The target is a helix-turn-helix protein from Rhodobacterales, or possibly one domain of it: MAERAENYLAALGARLAITRNEKALSQAKMAEALGMSLRAYQSYELGKRSIPIEALIKLHRQFDVDLSWILLGVEAVRLKHDLDKLEEFEVVLDRYLSENGIKLKSEKRGAISARWYRSFLEGKEIAMDDVHTWIELLRE

The starting binder is a nanobody, numbered sequentially along its chain: QVQLQESGGGLVQAGGSLRLSCAASGNTYSINQVGWYRQAPGKEREFVAAIRSYDRINYADSVKGRFTISRDNAKNTVYLQMNSLKPEDTAVYYCASLGTGYWGQGTQVTVSS

The predicted pose of the binder on its target:
């Protein structure tokens, strides 16, 4: 209870500072872009005050920032990145199966892809040796 | 509940190195988005480094080239390797789970000339 509001503003301010850093802007330049004083802007990054909705709208329109992340800590899914990685995996898997004469039923092939994707979402690095082990377990 | 514990702080001479650790407990996603911040006596807290999903990394200009942030998912830990330390780096260093807003207790780093 006691830390709920303080953690929210502090975390929002922390994410705002990272967002500004990504755009290579000083606090002074960001304050200018948002039409506010430097001191007002600094208070938002420190979590001392809530940043106004109007300033968030300007951030979105001028800098194309990730508002869901700034406000909630929820990162937008980068669909292209995930799809590129999935495509890479599927090509390597298909080559392995073909080169080794392995035939898998559609549902087993899908189970391997789903297992890989779940691990990928968890931030785990999956070696092809691990995938080969999964395939051997499913052939039976 | 996410809990963060910093370690690795201490006293070091200028030019030296330290490695800070931020160990997380709780769910497996607690280190997907971690930032390091520091606060020197009499100054406001400032951003140092962050590592986010898909290894998106950011550094404050004052530490670029000297500090390296990294993540070990197996140990549920984020590291901040600090090289070429300067007296200006003296501060309490905090890690934060950027997604949940939980902060660690901080670890003191003191760099003597």
């Amino acid at each position: 209870m006691a830390e709920r509001a303080e953690n929210y503003l502090a975390a929002l301010g922390a994410r705002l500072a990272i967002t500004r850093n990504e755009k290579a802007l000083s606090q002074a330049k960001m304050a200018e872009a948002l039409g506010m004083s430097l001191r007002a802007y600094q208070s938002y990054e420190l979590g001392k005050r809530s940043i106004p909705i109007e300033a968030l709208i300007k951030l979105h329109r001028q800098f194309d920032v990730d508002l869901s992340w700034i406000l909630l800590g929820v990162e937008a899914v980068r669909l292209k990145h995930d799809l590129d990685k999935l495509e890479e995996f599927e090509v390597v898997l298909d080559r392995y199966l073909s080169e080794n004469g392995i035939k898998l039923k559609s549902e087993k092939r899908g189970a391997i892809s789903a297992r890989w994707y779940r691990s990928f979402l968890e931030g785990k690095e999956i070696a092809m040796d691990d995938v080969h082990t999964w395939i051997e377990l499913l052939r039976e | 509940q996410v809990q963060l514990q910093e370690s690795g702080g201490g006293l070091v001479q200028a030019g030296g190195s330290l490695r800070l650790s931020c160990a997380a407990s709780g769910n497996t996603y607690s280190i997907n988005q971690v930032g390091w911040y520091r606060q020197a006596p009499g100054k406001e807290r400032e951003f140092v480094a962050a590592i986010r999903s898909y290894d998106r990394i950011n550094y404050a200009d004052s530490v670029k080239g000297r500090f390296t942030i990294s993540r070990d998912n197996a140990k549920n830990t984020v590291y901040l390797q600090m090289n070429s330390l300067k007296p200006e780096d003296t501060a309490v260093y905090y890690c934060a789970s950027l997604g949940t807003g939980y902060w660690g207790q901080g670890t003191q780093v003191t760099v003597s000339s």

All structures and effects on binding here are computed, and none has been tested by experiment.

Would R56A with Y59F tighten or loosen the grip on the target? Loosen it, the prediction says. In the binder's CDR2, Arg56 forms a salt bridge with target Glu22, and the backbone of Tyr59 hydrogen-bonds to target Asn21. Neither replacement keeps a steady contact. Alanine cannot pair with a charge, but either mutation may contribute to the loss.

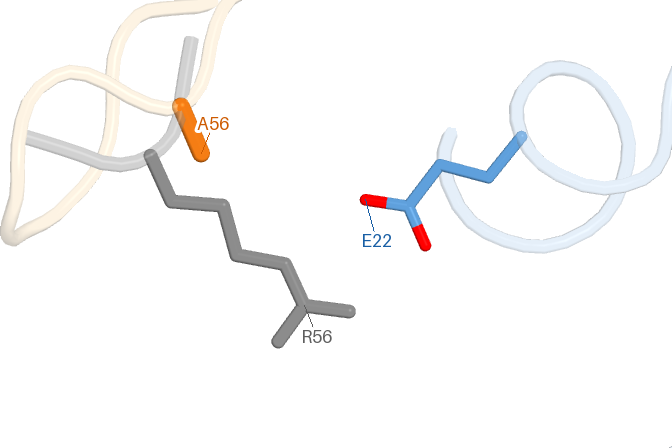
R56A beside target Glu22, with the old side chain gray, the new one orange and target residues blue. In every panel, a dashed line is a polar contact in that particular model; the text follows the consensus of the predictions, so the two can differ.

Does Q33F with N58Q strengthen or weaken the complex? It is predicted to weaken it greatly. Binder Gln33, in CDR1, hydrogen-bonds to the target's Trp69 and Gly73 backbone and rests against Glu75, while Asn58, in CDR2, lies on target Ile18. The candidate has no reliable bound arrangement. Phenylalanine's inability to make those hydrogen bonds is one possible cause.

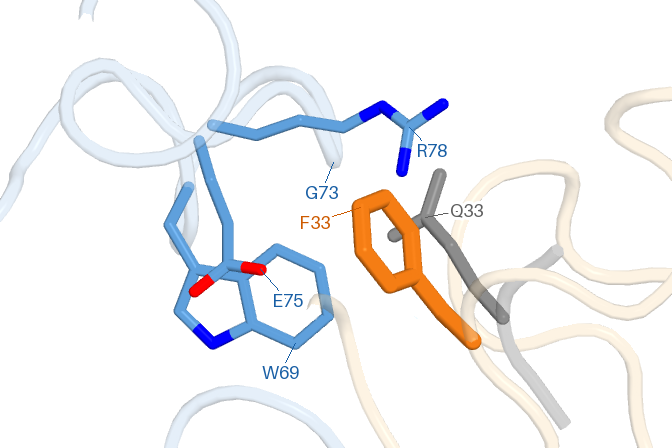
Q33F with target Trp69, Gly73, Glu75 and Arg78.

Is G101R harmful or helpful? Harmful, by prediction. Gly101, in the binder's CDR3, only grazes target Asn7 and Ala11, whereas arginine settles against Asn7 and Tyr8. The added contact does not explain the decline, though this loop may need glycine's flexibility.

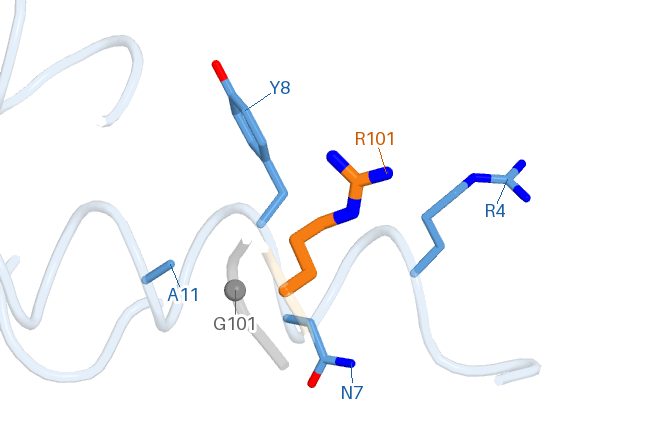
G101R with target Arg4, Asn7, Tyr8 and Ala11.

Should we prioritize Y54F with N58F when choosing binders to make? No; predicted binding falls sharply. Binder Tyr54, in CDR2, leans on target Arg78 and His81 and hydrogen-bonds to Asp82. Phenylalanine lacks its hydroxyl, and the second mutation puts a bulky ring where Asn58 meets target Ile18. With no dependable docking to inspect, we cannot divide the blame.

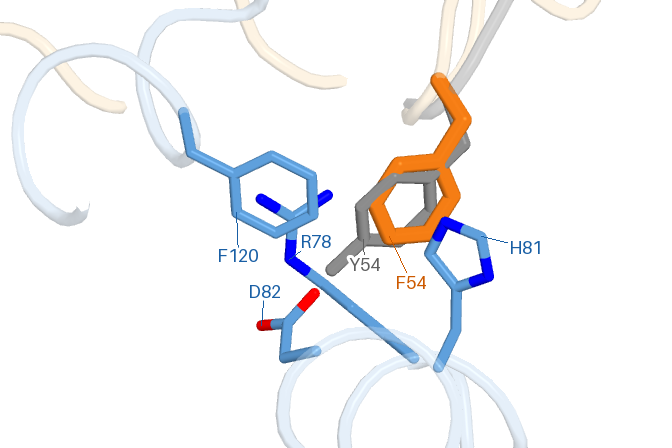
Y54F with target Arg78, His81, Asp82 and Phe120.

Would Q33Y with R56K tighten or loosen the grip? Loosen it greatly, as modeled. Lysine keeps the charge that binder Arg56 offers target Glu22, and tyrosine can hydrogen-bond, yet no convincing complex emerges. Perhaps a ring fits poorly where binder Gln33 meets target Trp69 and Gly73, though the lysine may also matter.

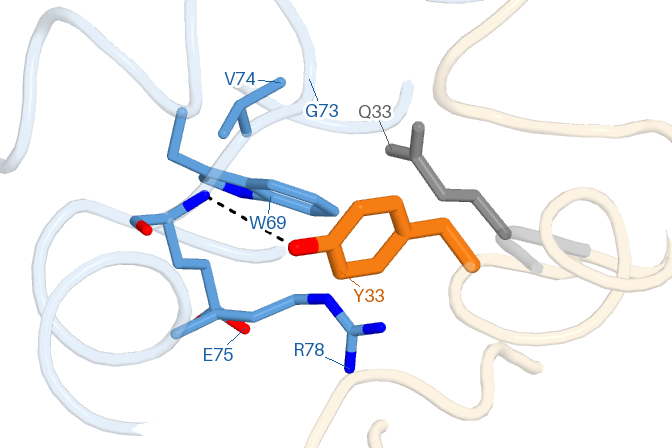
Q33Y with target Trp69, Gly73, Val74, Glu75 and Arg78.

Does Y59H with L98M strengthen or weaken the complex? It should weaken it severely, by prediction. Leu98, in the binder's CDR3, nestles against target Arg15, Ile18 and Trp69, and its backbone hydrogen-bonds to Arg15. Methionine is also hydrophobic, but unbranched and more flexible. Its placement is uncertain, as is the fate of binder Tyr59's bond to target Asn21, so neither mutation can be singled out.

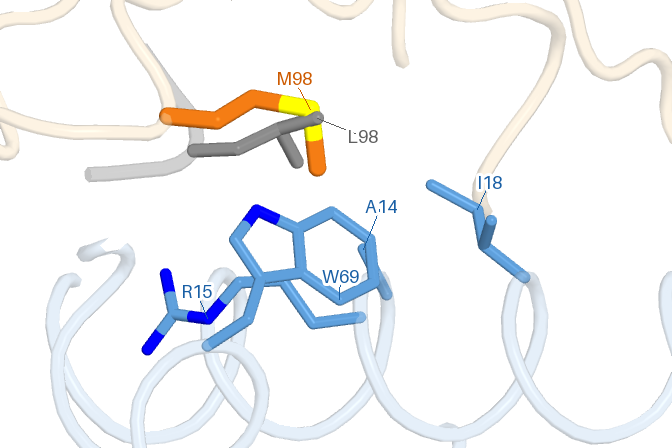
L98M with target Ala14, Arg15, Ile18 and Trp69.

Is Y54R with N58S harmful or helpful? Neither, the prediction suggests. Binder Arg54 replaces tyrosine's hydrogen bond to target Asp82 with a salt bridge and lies against Phe120. Binder Ser58 trades contact with target Ile18 for a hydrogen bond to Glu22. However, binder Arg56 now sits near the like charge of target Arg78. Gains and losses may cancel, and the starting design remains the running best.

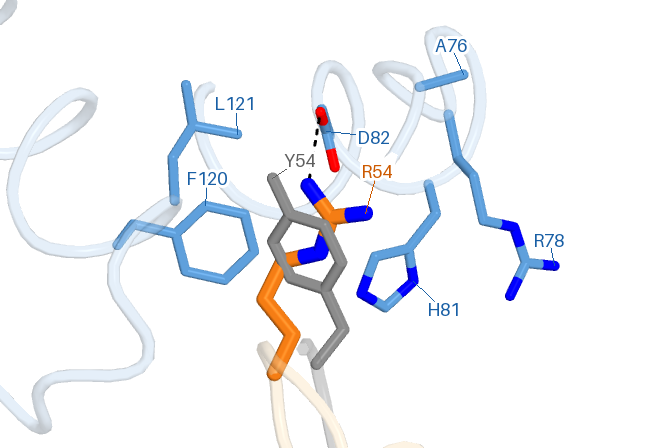
Y54R with target Arg78, His81, Asp82 and Phe120.

Should we prioritize S53R with G101A? No; expected binding falls. Binder Ser53, in CDR2, hydrogen-bonds to target Glu75, but arginine reaches the backbone of target Leu121 instead. Binder Ala101 sits more closely on target Asn7 and Ala11 than glycine does. The whole nanobody shifts, bringing its Arg56 near target Arg78, which may cost more than the new contacts provide.

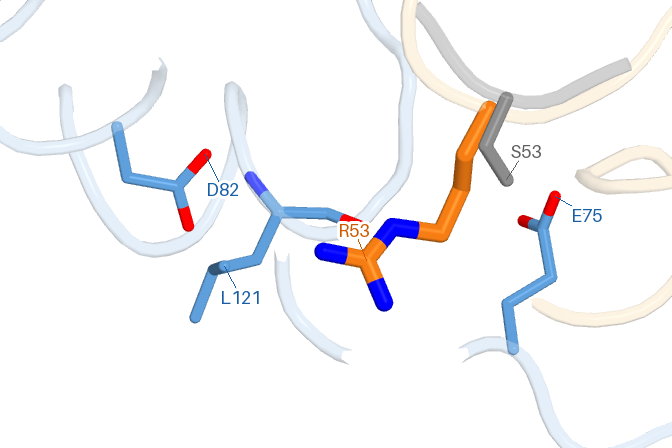
S53R with target Glu75, Asp82 and Leu121.

Would Y29F tighten or loosen the grip? Tighten it, as computed. Tyr29, in the binder's CDR1, has no steady target contact, and phenylalanine only brushes target Lys124. Elsewhere, binder Asn58 gains contact with target Glu22. These small differences do not clearly explain the gain, so the effect may be indirect. This candidate becomes the running best.

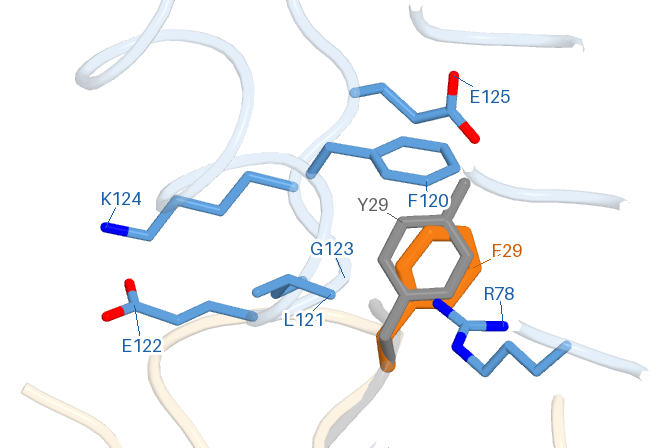
Y29F with target residues including Phe120, Lys124 and Glu125, the old binder laid onto the new pose.

Does L98N strengthen or weaken the complex? It is predicted to weaken it greatly. A polar amide replaces the binder leucine that lies against target Arg15, Ile18 and Trp69, and the nanobody no longer finds a trustworthy position. Since this mutation comes alone, we can infer that the patch favors leucine's hydrophobic bulk.

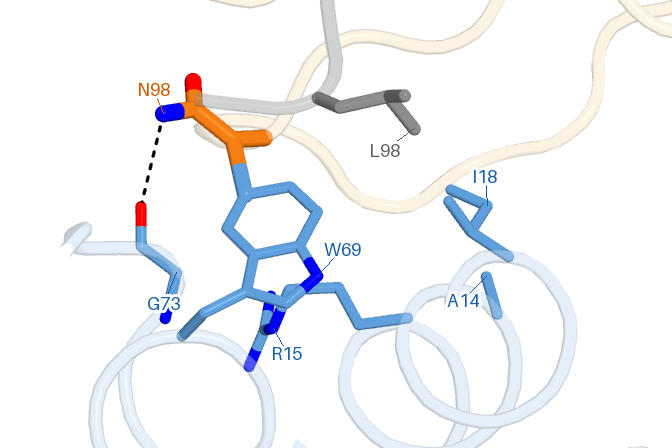
L98N with target Ala14, Arg15, Ile18, Trp69 and Gly73.

Is G26E with N58T harmful or helpful? Helpful, by prediction. Binder position 26, in CDR1, makes no steady contact before or after. Binder Thr58 keeps asparagine's contacts with target Ile18 and Glu22, adds Asn21 and hydrogen-bonds to Glu22, although binder Tyr59 loses its bond to Asn21. Threonine's methyl and hydroxyl plausibly suit this partly oily, partly polar helix surface, but its effect is not isolated. Both mutations join Y29F in the running best.

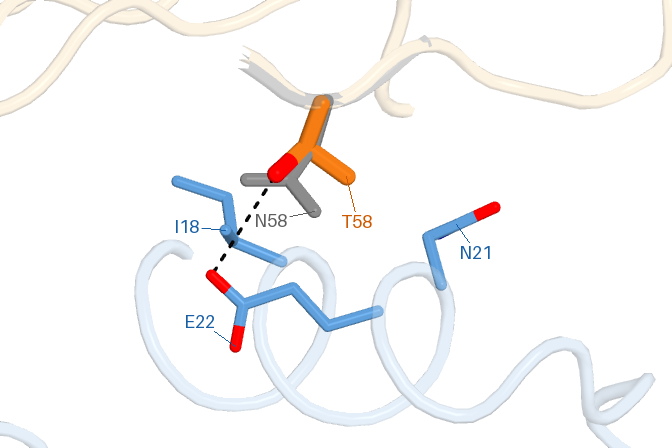
N58T with target Ile18, Asn21 and Glu22, the old binder laid onto the new pose.

Should we prioritize L98N on this new background? No; predicted binding again drops steeply. Binder Asn98 keeps the backbone bond to target Arg15 and contact with Ile18, but loses the packing against Arg15 and Trp69. The binder's Thr58 leaves target Ile18, its framework Tyr37 loses a hydrogen bond to the target's Ala14 backbone, and its Trp103 leaves Ala14. Leucine seems to help seat its neighbors.

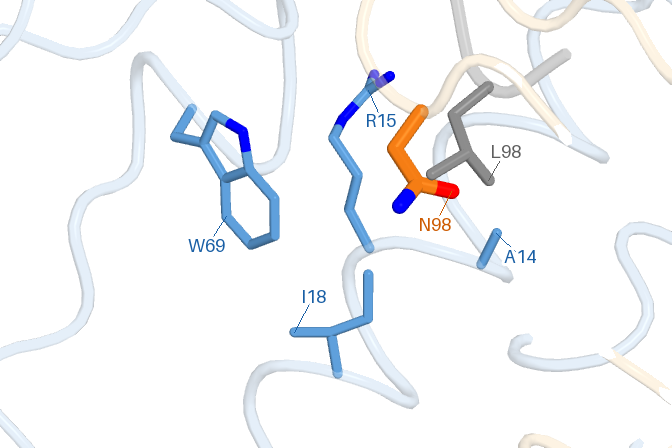
L98N with target Ala14, Arg15, Ile18 and Trp69.

Would Y54D with T58S tighten or loosen the grip? Loosen it greatly, in the model. Binder Asp54 gives up target His81 and Asp82 and lies near Glu75, another negative charge. Binder Ser58, lacking threonine's methyl, only skims target Ile18, Asn21 and Glu22. The binder also loses contacts at target Ala14 while gaining some at Asn7 and Ala10. Serine was tolerated alongside Y54R, so repulsion is a reasonable suspect, though unproven.

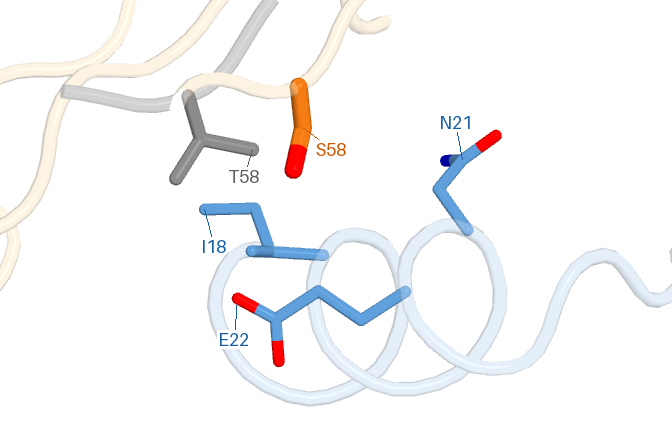
T58S with target Ile18, Asn21 and Glu22.

Does Q33H with T58Y strengthen or weaken the complex? The computed complex is much weaker. Binder His33 touches target Trp69 and Glu75 but makes neither of glutamine's hydrogen bonds. Binder Tyr58 keeps the bond to target Glu22 but loses Asn21. Elsewhere, new polar contacts form, but binder Leu98 leaves target Ile18 and binder Asp55 approaches the like charge of target Glu125. The rings may disturb how the nanobody sits.

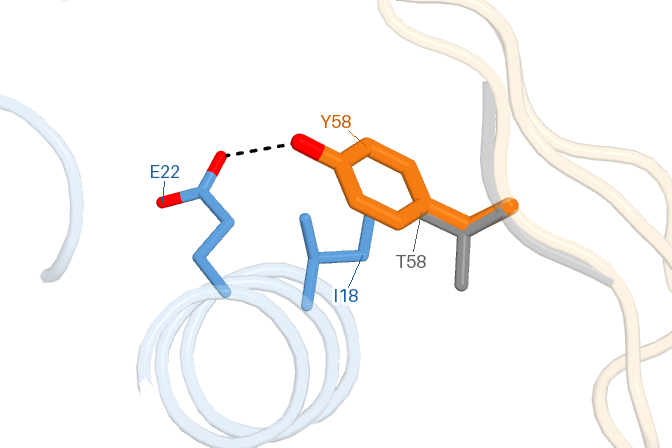
T58Y with target Ile18 and Glu22, the old binder laid onto the new pose.

Is Y54L harmful or helpful? Neither, as far as the prediction shows. Leucine loses binder Tyr54's hydrogen bond to target Asp82 but keeps His81 and adds Val77, while binder Ser53 gains contact with target Arg78. Hydrophobic packing can apparently stand in for that bond. The running best keeps tyrosine.

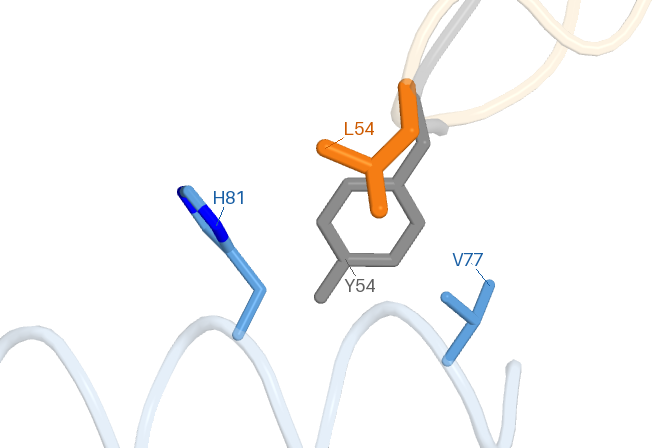
Y54L with target Val77 and His81, the old binder laid onto the new pose.

Should we prioritize R52Q? No; predicted binding falls. Arg52, in the binder's CDR2, forms salt bridges with target Glu22 and Glu75 and rests on Trp69. Glutamine keeps Trp69 and a hydrogen bond to Glu75 but loses both salt bridges, and binder Gln33 loses its hydrogen bonds too. A long, positive side chain probably serves best between these two acids.

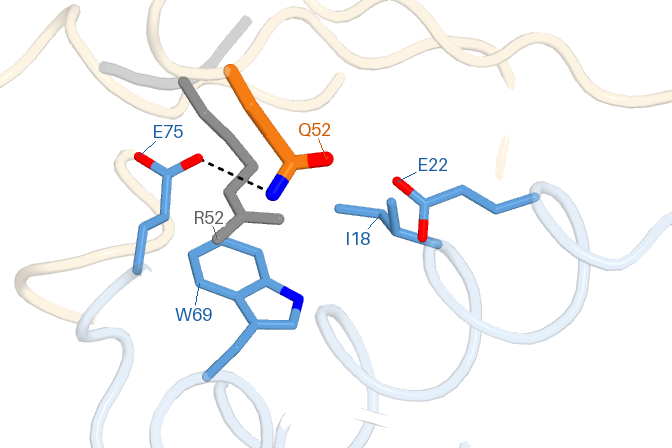
R52Q with target Ile18, Glu22, Trp69 and Glu75.

The overall best design carries G26E, Y29F and N58T. It is predicted to bind far better than the start, with moderate confidence in its interface: QVQLQESGGGLVQAGGSLRLSCAASENTFSINQVGWYRQAPGKEREFVAAIRSYDRITYADSVKGRFTISRDNAKNTVYLQMNSLKPEDTAVYYCASLGTGYWGQGTQVTVSS

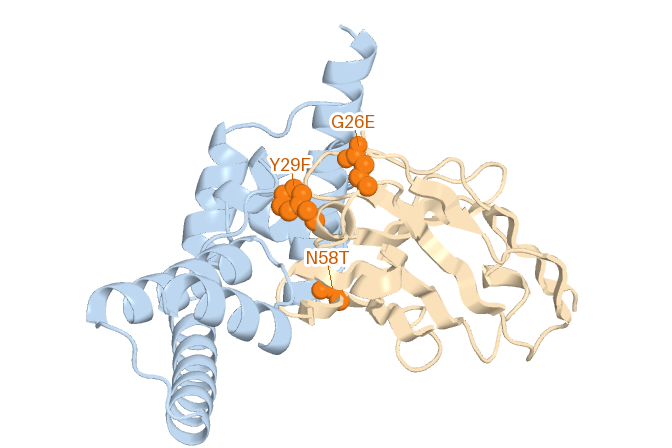
The final complex, with the target pale blue, the binder pale orange and the side chains that differ from the start as orange spheres.

What does this target want from a binder? The predictions favor leucine at binder position 98, against target Arg15, Ile18 and Trp69, and arginine at 52, between target Glu22 and Glu75. Single mutations support both. With evidence only from paired mutations, they favor keeping binder Gln33, Ser53 and Arg56 for their polar contacts, and a compact threonine at 58. Binder position 54 accepts tyrosine or leucine, and arginine when paired with Ser58. Binder Phe29 is favored for unclear reasons, while Glu26 has no demonstrated role of its own. The binder's framework Tyr37, Glu44, Phe47 and Trp103 also contact the target, but are never varied.

The predictions argue against asparagine at binder position 98, losing the charge at 52 and replacing Gly101 with arginine. More tentatively, they discourage rings at 33 or 58 and a negative charge at 54.